How can a nanobody grip a surface where opposite charges sit side by side and nonpolar footholds are small and scattered? This site on the transcriptional regulator MraZ from Rhodobacterales poses that problem: a helical stretch mixes basic, acidic and aliphatic side chains, with strands and loops around it. All structures and binding effects here are computed estimates, untested by experiment.

The target sequence is: MAVGFAGTYHQKVDGKGRVSVPLKMRRVIEAGDPDWDTEKGGTVHLVFGSHLKGYVQGYTVAQFARLEERILSLKESNPMRDRMQRMILGKSTPLDVDKSGRTILPKEIREKLGVDDAGMDLRYVGLGDRFEVWPAPDYVERVEVEDEAWLAEQGEGFNLLAALAED

The starting nanobody is: QVQLVESGGGLVQAGGSLRLSCAASGFTVSDNNTYWYRQAPGKEREWVAAILPIGDVLRYADSVKGRFTISRDNAKNTVYLQMNSLKPEDTAVYYCNVEVANPNNGADEYWGQGTQVTVSA

Backbone model:
């Protein structure tokens, strides 16, 4: 069984930052958290560094540990190591998720997404080793439109999966 | 219709073993988390073990680690709880439980009727 986030989901966050993680993503978070408590829930890690423009990335406990290990294994002479430490590890927060997938987005995350007292429609997008949370209109405008434009530049008969053979 | 039917309970002496079965219909055990709970007389229902198909993860309460093993048989659509080295404290009604996805990206919860396990000193 693959242990990774997939699919796209719509959720709403209210003005107090209350939101639920979709069930299929909660199951990934649960499986990826060695300390998940069946009655109390567990933890998801959110990254909100400046490289993420108006959206956040989420990781299971296991996925975040692997990301941290990879960053820290870079040579200290690599100029990107310190930047990744600041933007990814330094701009991250563990977030409590209850057994039903409910959580409260902290202030840093609400500010990153632009959530105010009216709440907001969110798009959750699974990308395998992480998920992303976007304001729903921003995802359409910045991701879906760009992907459509990129596809239009490819020829007829373009096969997206062919890229897997290039490795 | 979702149904869960537990079986395999009974009376056993301390140190003995039992294997509980949870036969499922209306969903597949290969796609859904399945949990075992137990409830002793006068006590609240407590979680015992879980089998999570994603990542093939098995979880156990501290009180049963090393003694109990959860497993599934996809062909029979059945989840098992192998209980070894039983203690009088394990005496309880054992229930299986499942969360099945609903159309609103949430879950509906279902319980079996339970099977009695009694461990004599």
């Amino acid at each position: 069984m693959a242990v990774g986030f997939a699919g796209t989901y719509h959720q709403k966050v209210d003005g107090k930052g209350r939101v639920s993680v979709p069930l299929k993503m909660r199951r990934v978070i649960e499986a990826g958290d060695p300390d998940w408590d069946t009655e109390k829930g567990g933890t998801v890690h959110l990254v909100f560094g400046s490289h993420l423009k108006g959206y956040v990335q989420g990781y299971t406990v296991a996925q975040f540990a692997r990301l941290e290990e990879r960053i820290l294994s870079l040579k200290e002479s690599n100029p990107m190591r310190d930047r990744m430490q600041r933007m990814i590890l330094g701009k991250s927060t563990p977030l409590d998720v209850d057994k039903s997938g409910r959580t409260i987005l902290p202030k840093e995350i609400r500010e990153k997404l632009g959530v105010d007292d009216a709440g907001m429609d969110l798009r959750y997008v699974g990308l395998g080793d992480r998920f992303e949370v976007w304001p729903a209109p921003d995802y359409v405008e910045r991701v879906e439109v760009e992907d459509e434009a990129w596809l239009a530049e490819q020829g007829e008969g373009f096969n997206l999966l062919a890229a897997l053979a290039e490795d | 219709q979702v149904q869960l039917v537990e079986s395999g309970g009974g009376l056993v002496q301390a140190g003995g073993s039992l294997r509980l079965s949870c036969a499922a219909s209306g969903f597949t055990v290969s796609d859904n988390n399945t949990y075992w709970y137990r409830q002793a007389p006068g006590k609240e229902r407590e979680w015992v073990a879980a089998i999570l198909p994603i990542g093939d993860v098995l979880r156990y309460a501290d009180s049963v680690k090393g003694r109990f093993t959860i497993s599934r048989d996809n062909a029979k659509n059945t989840v098992y709880l192998q209980m070894n080295s039983l203690k009088p404290e394990d005496t309880a009604v054992y229930y299986c439980n499942v969360e099945v996805a609903n159309p609103n990206n949430g879950a509906d919860e279902y319980w079996g009727q339970g099977t009695q396990v009694t461990v004599s000193a």

Numbering runs sequentially along each chain, without an antibody scheme. Each round is compared with the parent sequence, the best design so far, and residues are the binder's unless marked as the target's.

Does Ser30→Phe + Asn105→Ser bring stronger binding than the parent sequence? No, predicted binding weakens greatly. Ser30 in CDR1 has no steady partner, but Asn105 in CDR3 rests against target Pro22 and shares a backbone hydrogen bond with target Leu23. The variant cannot be placed reliably, and either swap could be responsible.

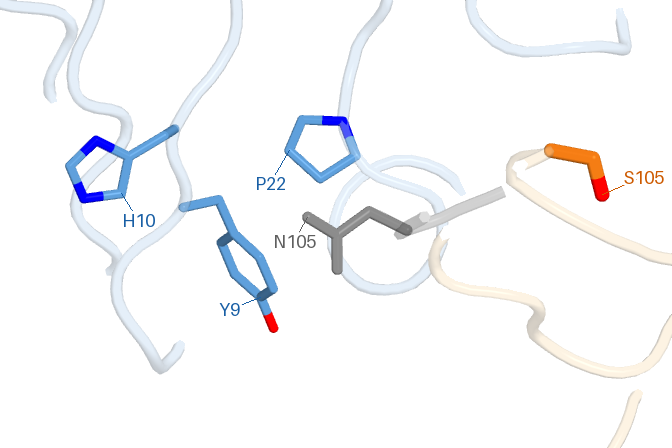
Asn105→Ser is overlaid on the parent pose near target Tyr9 and Pro22, with the old side chain gray, the new orange and target residues blue. These views use one predicted model apiece and draw its polar contacts as dashes; only those that persist from model to model count as bonds in the text.

How does predicted affinity change with Asp31→His + Tyr35→Ile + Arg59→Val? It falls steeply. In the parent, Asp31 grazes target Arg27, Tyr35 hydrogen-bonds to target Glu30 and leans on target Thr38, and Arg59 in CDR2 bonds to the backbone of target Glu30 and Asp33. No dependable complex emerges, plausibly because aliphatic side chains cannot supply those hydrogen bonds.

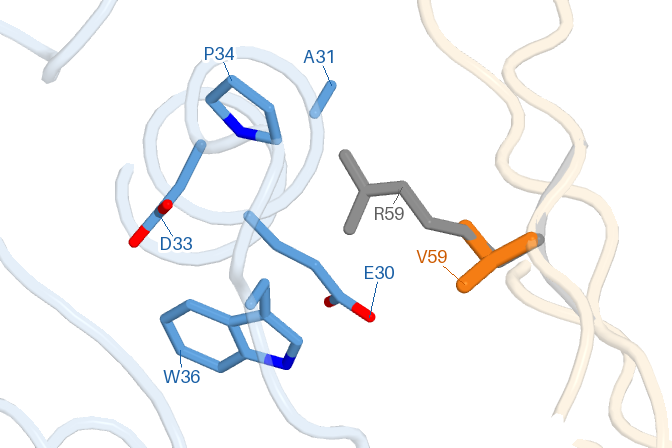
Arg59→Val is overlaid on the parent pose beside target Glu30 and Asp33.

Is binding worse or better with Ser30→Asn + Tyr35→Thr + Arg59→Ser? Much worse in the prediction, with no settled arrangement. Threonine and serine can hydrogen-bond, but are probably too short to reach the partners of Tyr35 and Arg59.

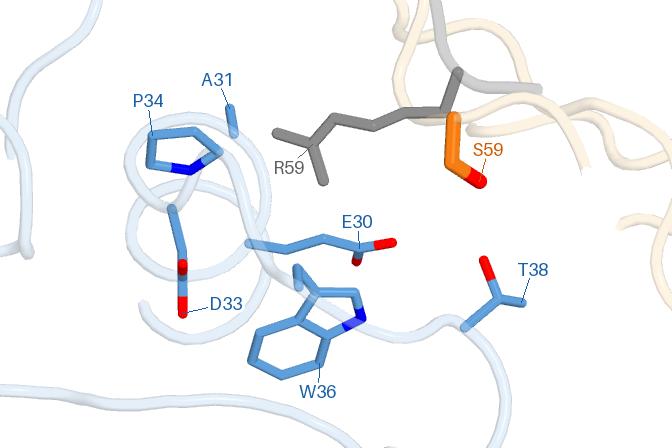
Arg59→Ser is superimposed on the parent pose near target Glu30, Asp33 and Thr38.

Does the Arg59→Gly variant retain less affinity than the parent sequence? Yes, it is predicted to retain far less, and its placement is uncertain. This single swap isolates position 59. Arginine's long side chain suits donation to the backbone carbonyls of target Glu30 and Asp33, suggesting an anchor that glycine cannot provide.

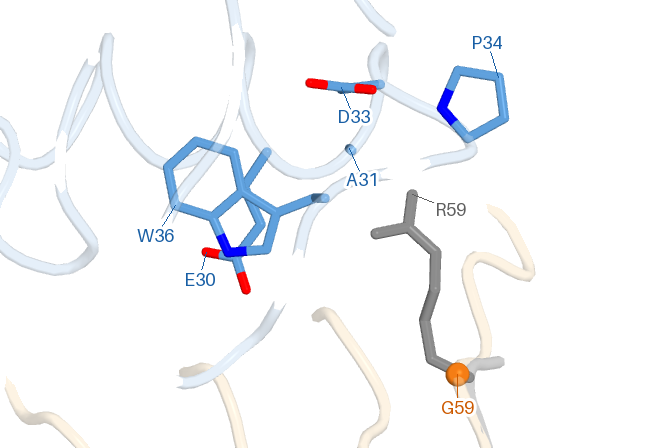
Arg59→Gly is laid onto the parent pose by target Glu30 and Asp33.

Gain, loss or no change from Ile54→Val + Ala101→Glu + Gly106→Leu? A predicted gain, and this becomes the parent sequence. In CDR3, where alanine and glycine only skim the surface, Glu101 meets target Leu23 and forms a salt bridge with target Lys24, while Leu106 settles against target Ser20. In CDR2, position 54 keeps target Arg27 but loses target Val3 and Ala31, and Leu52 also leaves that alanine. The added contacts may outweigh these losses, though no swap earns individual credit.

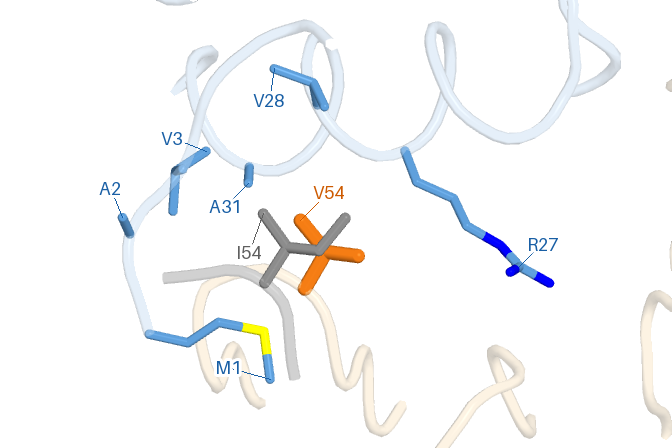
Ile54→Val is shown among target Val3, Arg27 and Ala31.

What does Glu101→Ala + Asn105→Asp do to binding? It leaves modeled binding about unchanged, so the parent stays. The bridge to target Lys24 disappears, Asp105 preserves asparagine's contacts with target Tyr9 and Leu23, and Leu106 picks up target Gln11. Either the bridge contributes little or the other changes compensate.

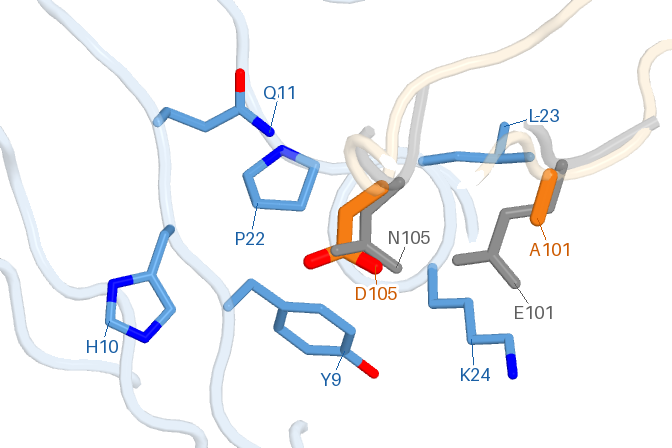
Glu101→Ala + Asn105→Asp appears with target Tyr9, Leu23 and Lys24.

Does Asp56→Asn + Arg59→Ser + Leu106→Ile strengthen binding? No, computed binding weakens sharply. Position 56 in CDR2 has no steady contact either way. Ser59 gives up the backbone bonds and merely brushes target Thr38, while Ile106 loosens against target Ser20. Given the glycine result, losing arginine is the likeliest cause.

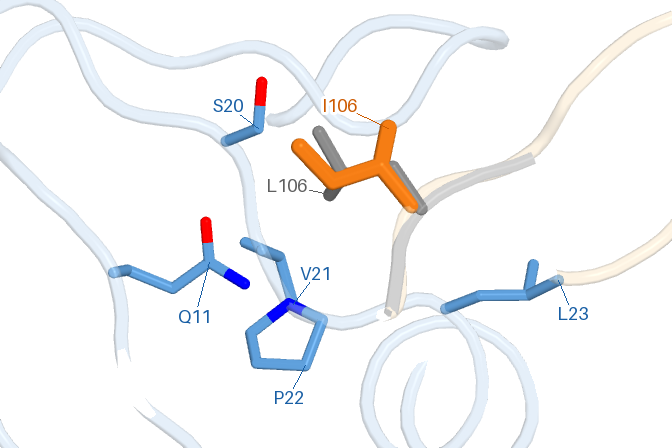
Leu106→Ile is drawn beside target Gln11, Ser20 and Leu23.

What happens to predicted affinity with Val57→Ile? It rises, and the swap is carried forward. Both side chains sit in CDR2 against target Ala31. The extra carbon may fit that small nonpolar patch more snugly, but no new contact explains the gain.

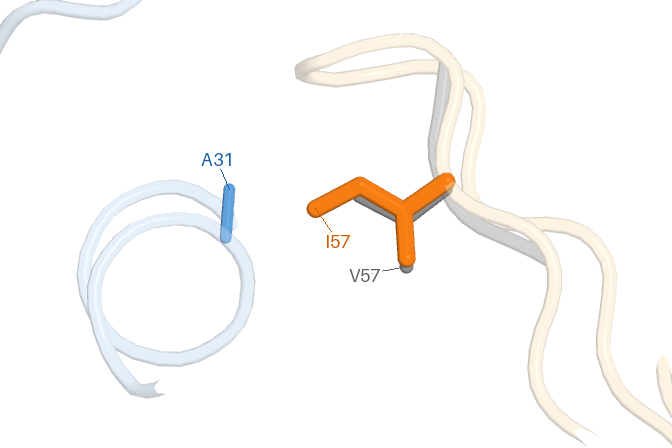
Val57→Ile is shown next to target Ala31.

Is binding worse or better with Leu52→Met + Ile57→Glu? Neither; the prediction is about level, and the parent stands. Met52 lies against target Glu30, which leucine only grazes here, while Glu57 nearly loses target Ala31. Arg59 adds a bond to the backbone of target Trp36, so gains and losses may cancel.

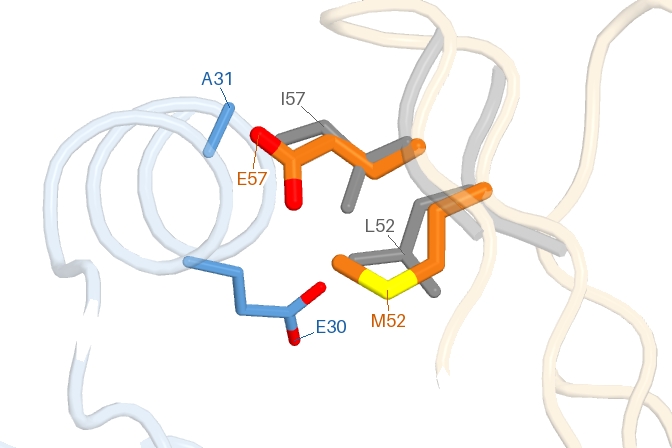
Leu52→Met + Ile57→Glu appears beside target Glu30 and Ala31.

Does the Tyr35→Leu variant retain less affinity? No, it is expected to retain about the same, and the parent keeps tyrosine. Here Tyr35 simply rests on target Thr38, which leucine scarcely reaches. Meanwhile Arg59 trades the backbone of target Asp33 for that of target Trp36. The aromatic ring seems dispensable in this setting.

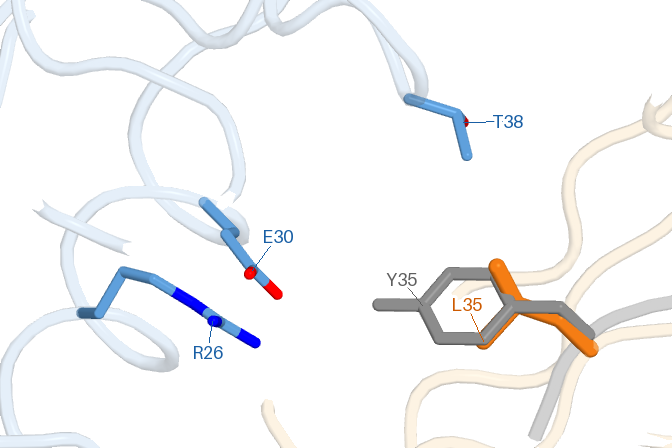
Tyr35→Leu is drawn with target Arg26, Glu30 and Thr38.

Gain, loss or no change from Pro53→Val + Glu99→Asp? A computed gain, and both swaps join the parent sequence. Asp99 in CDR3 keeps the salt bridge to target Arg26 and its backbone bond to target Arg27, adds contact with target Leu23, and no longer crowds the like charge of target Glu30. Tyr35 regains its bond to that glutamate, and Leu52 returns to target Ala31. The shorter acid plausibly eases repulsion, although position 53, without steady contact before or after, could reshape CDR2.

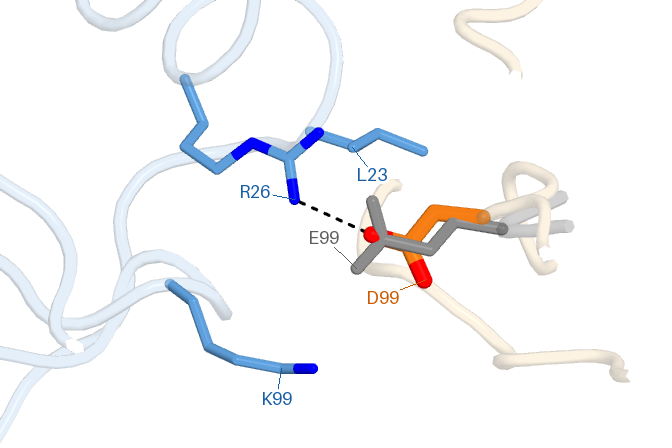
Glu99→Asp is shown among target Leu23, Arg26 and Lys99.

What does Asn33→Trp + Leu106→Ile do to binding? It severely impairs predicted binding, leaving no trustworthy pose. In the parent, Asn33 in CDR1 hydrogen-bonds to target Glu30, and Leu106 touches target Ser20. A bulky indole may not fit the small amide's place, but isoleucine could share the blame.

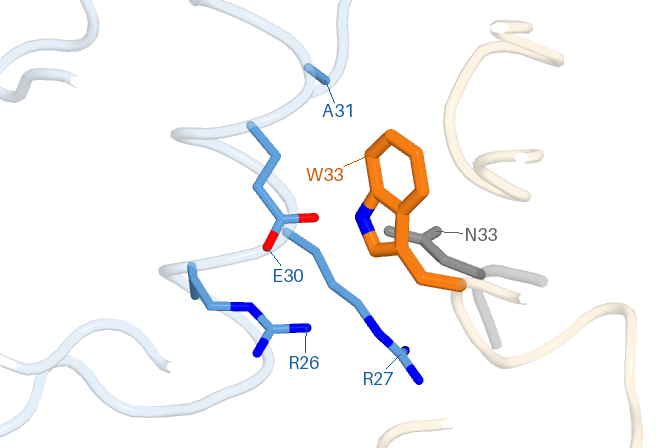
Asn33→Trp appears near target Arg26, Arg27 and Glu30.

Does Gly55→Thr bring stronger binding? No, modeled binding weakens. Glycine in CDR2 hardly meets target Val3, whereas threonine presses against target Ala2 and Val3. Added contact does not explain the loss; perhaps the loop needs glycine's backbone freedom.

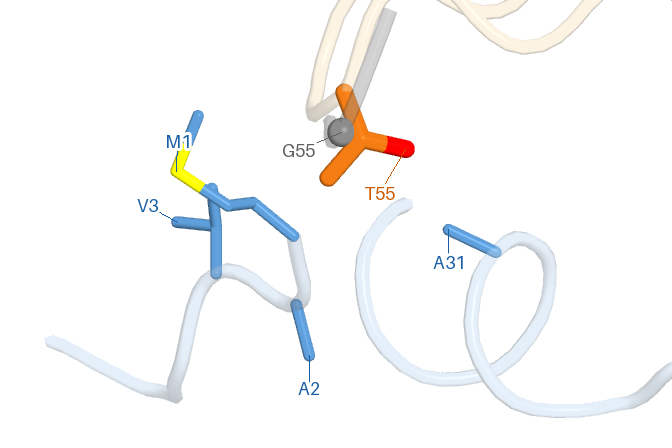
Gly55→Thr is drawn beside target Ala2 and Val3.

How does predicted affinity respond to Asn32→Asp + Asn33→Lys + Val100→Ala? It plunges, and no reliable complex is found. The parent's CDR1 asparagines bond to target Arg27 and Glu30 respectively, while Val100 in CDR3 skims target Leu23. The new charges look complementary, but may disturb the hydrogen-bond geometry or cost too much to desolvate. The three effects cannot be separated.

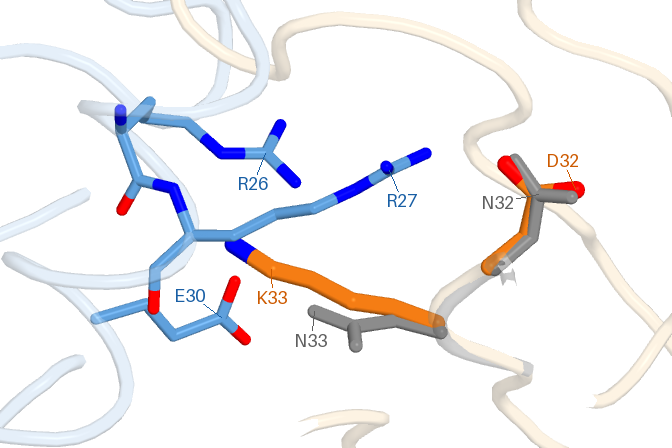
Asn32→Asp + Asn33→Lys is overlaid on the parent pose near target Arg27 and Glu30.

Is binding worse or better with Leu52→Met + Val100→Phe? Worse, by prediction. Met52 keeps target Glu30 but exchanges target Ala31 for Trp36, and Phe100 still only grazes target Leu23. Tyr35 and framework Tyr37 find new contacts, yet target Glu30 loses Tyr35's packing and Asn33's hydrogen bond, and target Arg27 loses its bond to Asp31's backbone. The new packing apparently fails to repay these losses.

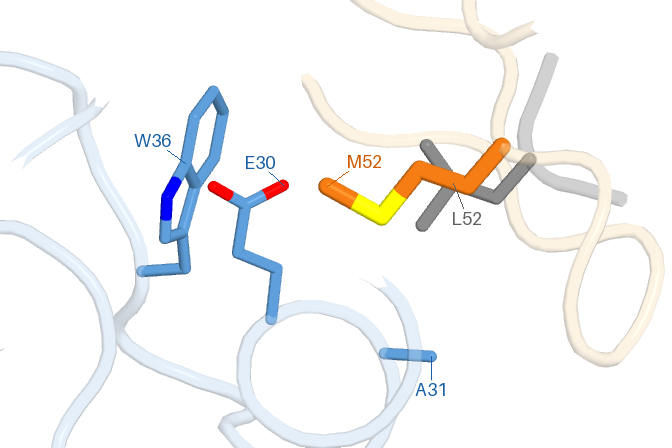
Leu52→Met is shown with target Glu30, Ala31 and Trp36.

Does the Asp31→Thr + Glu101→Phe + Leu106→Ile variant retain less affinity? Yes, far less by computation, with no credible placement. At stake are Asp31's backbone bond to target Arg27, Glu101's bridge to target Lys24 and Leu106's fit against target Ser20. Every variant carrying Ile106 fares badly, but that swap is never tested alone.

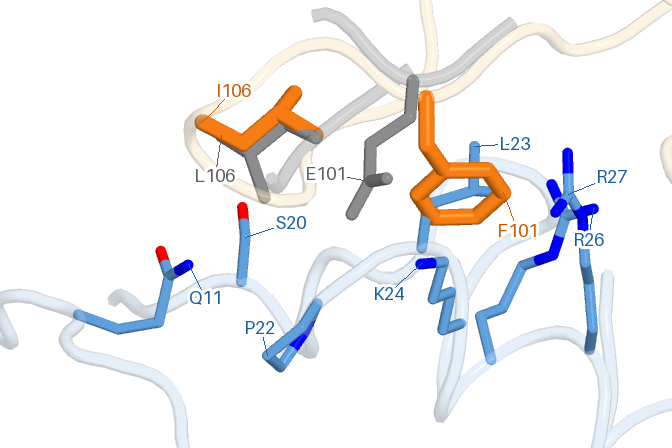
Glu101→Phe + Leu106→Ile is laid onto the parent pose near target Ser20, Leu23 and Lys24.

The best design carries Pro53→Val + Ile54→Val + Val57→Ile + Glu99→Asp + Ala101→Glu + Gly106→Leu. It is predicted to bind far better than the start, with a confidently modeled interface.

Its sequence is: QVQLVESGGGLVQAGGSLRLSCAASGFTVSDNNTYWYRQAPGKEREWVAAILVVGDILRYADSVKGRFTISRDNAKNTVYLQMNSLKPEDTAVYYCNVDVENPNNLADEYWGQGTQVTVSA

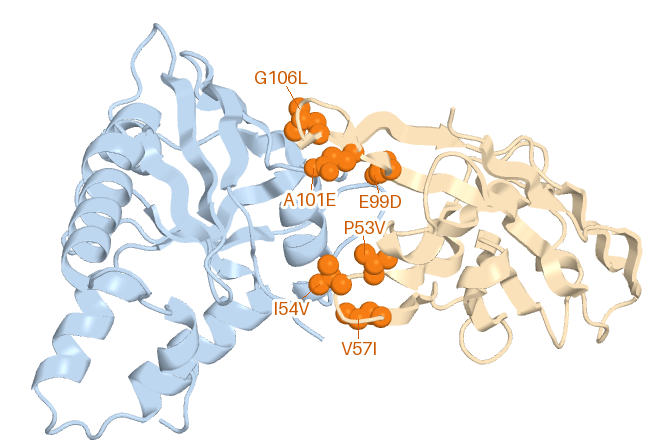
The final complex shows the target in pale blue and the binder in pale orange, with side chains that differ from the start as orange spheres.

What, then, does this target want? The predictions most clearly favor arginine at 59, reaching the backbone of target Glu30, Ala31 and Asp33. On evidence from combined swaps, they also favor small neutral amides at 32 and 33 facing target Arg27 and Glu30, and a short acid at 99 pairing with target Arg26. Around this polar core they favor isoleucine over valine at 57, with Leu52, Val54 and Leu106 supplying further aliphatic packing, while positions 35 and 101 appear more tolerant. They argue against shortening Arg59 or putting threonine in place of Gly55 and, less certainly, against bulk or charge at 33 and isoleucine at 106.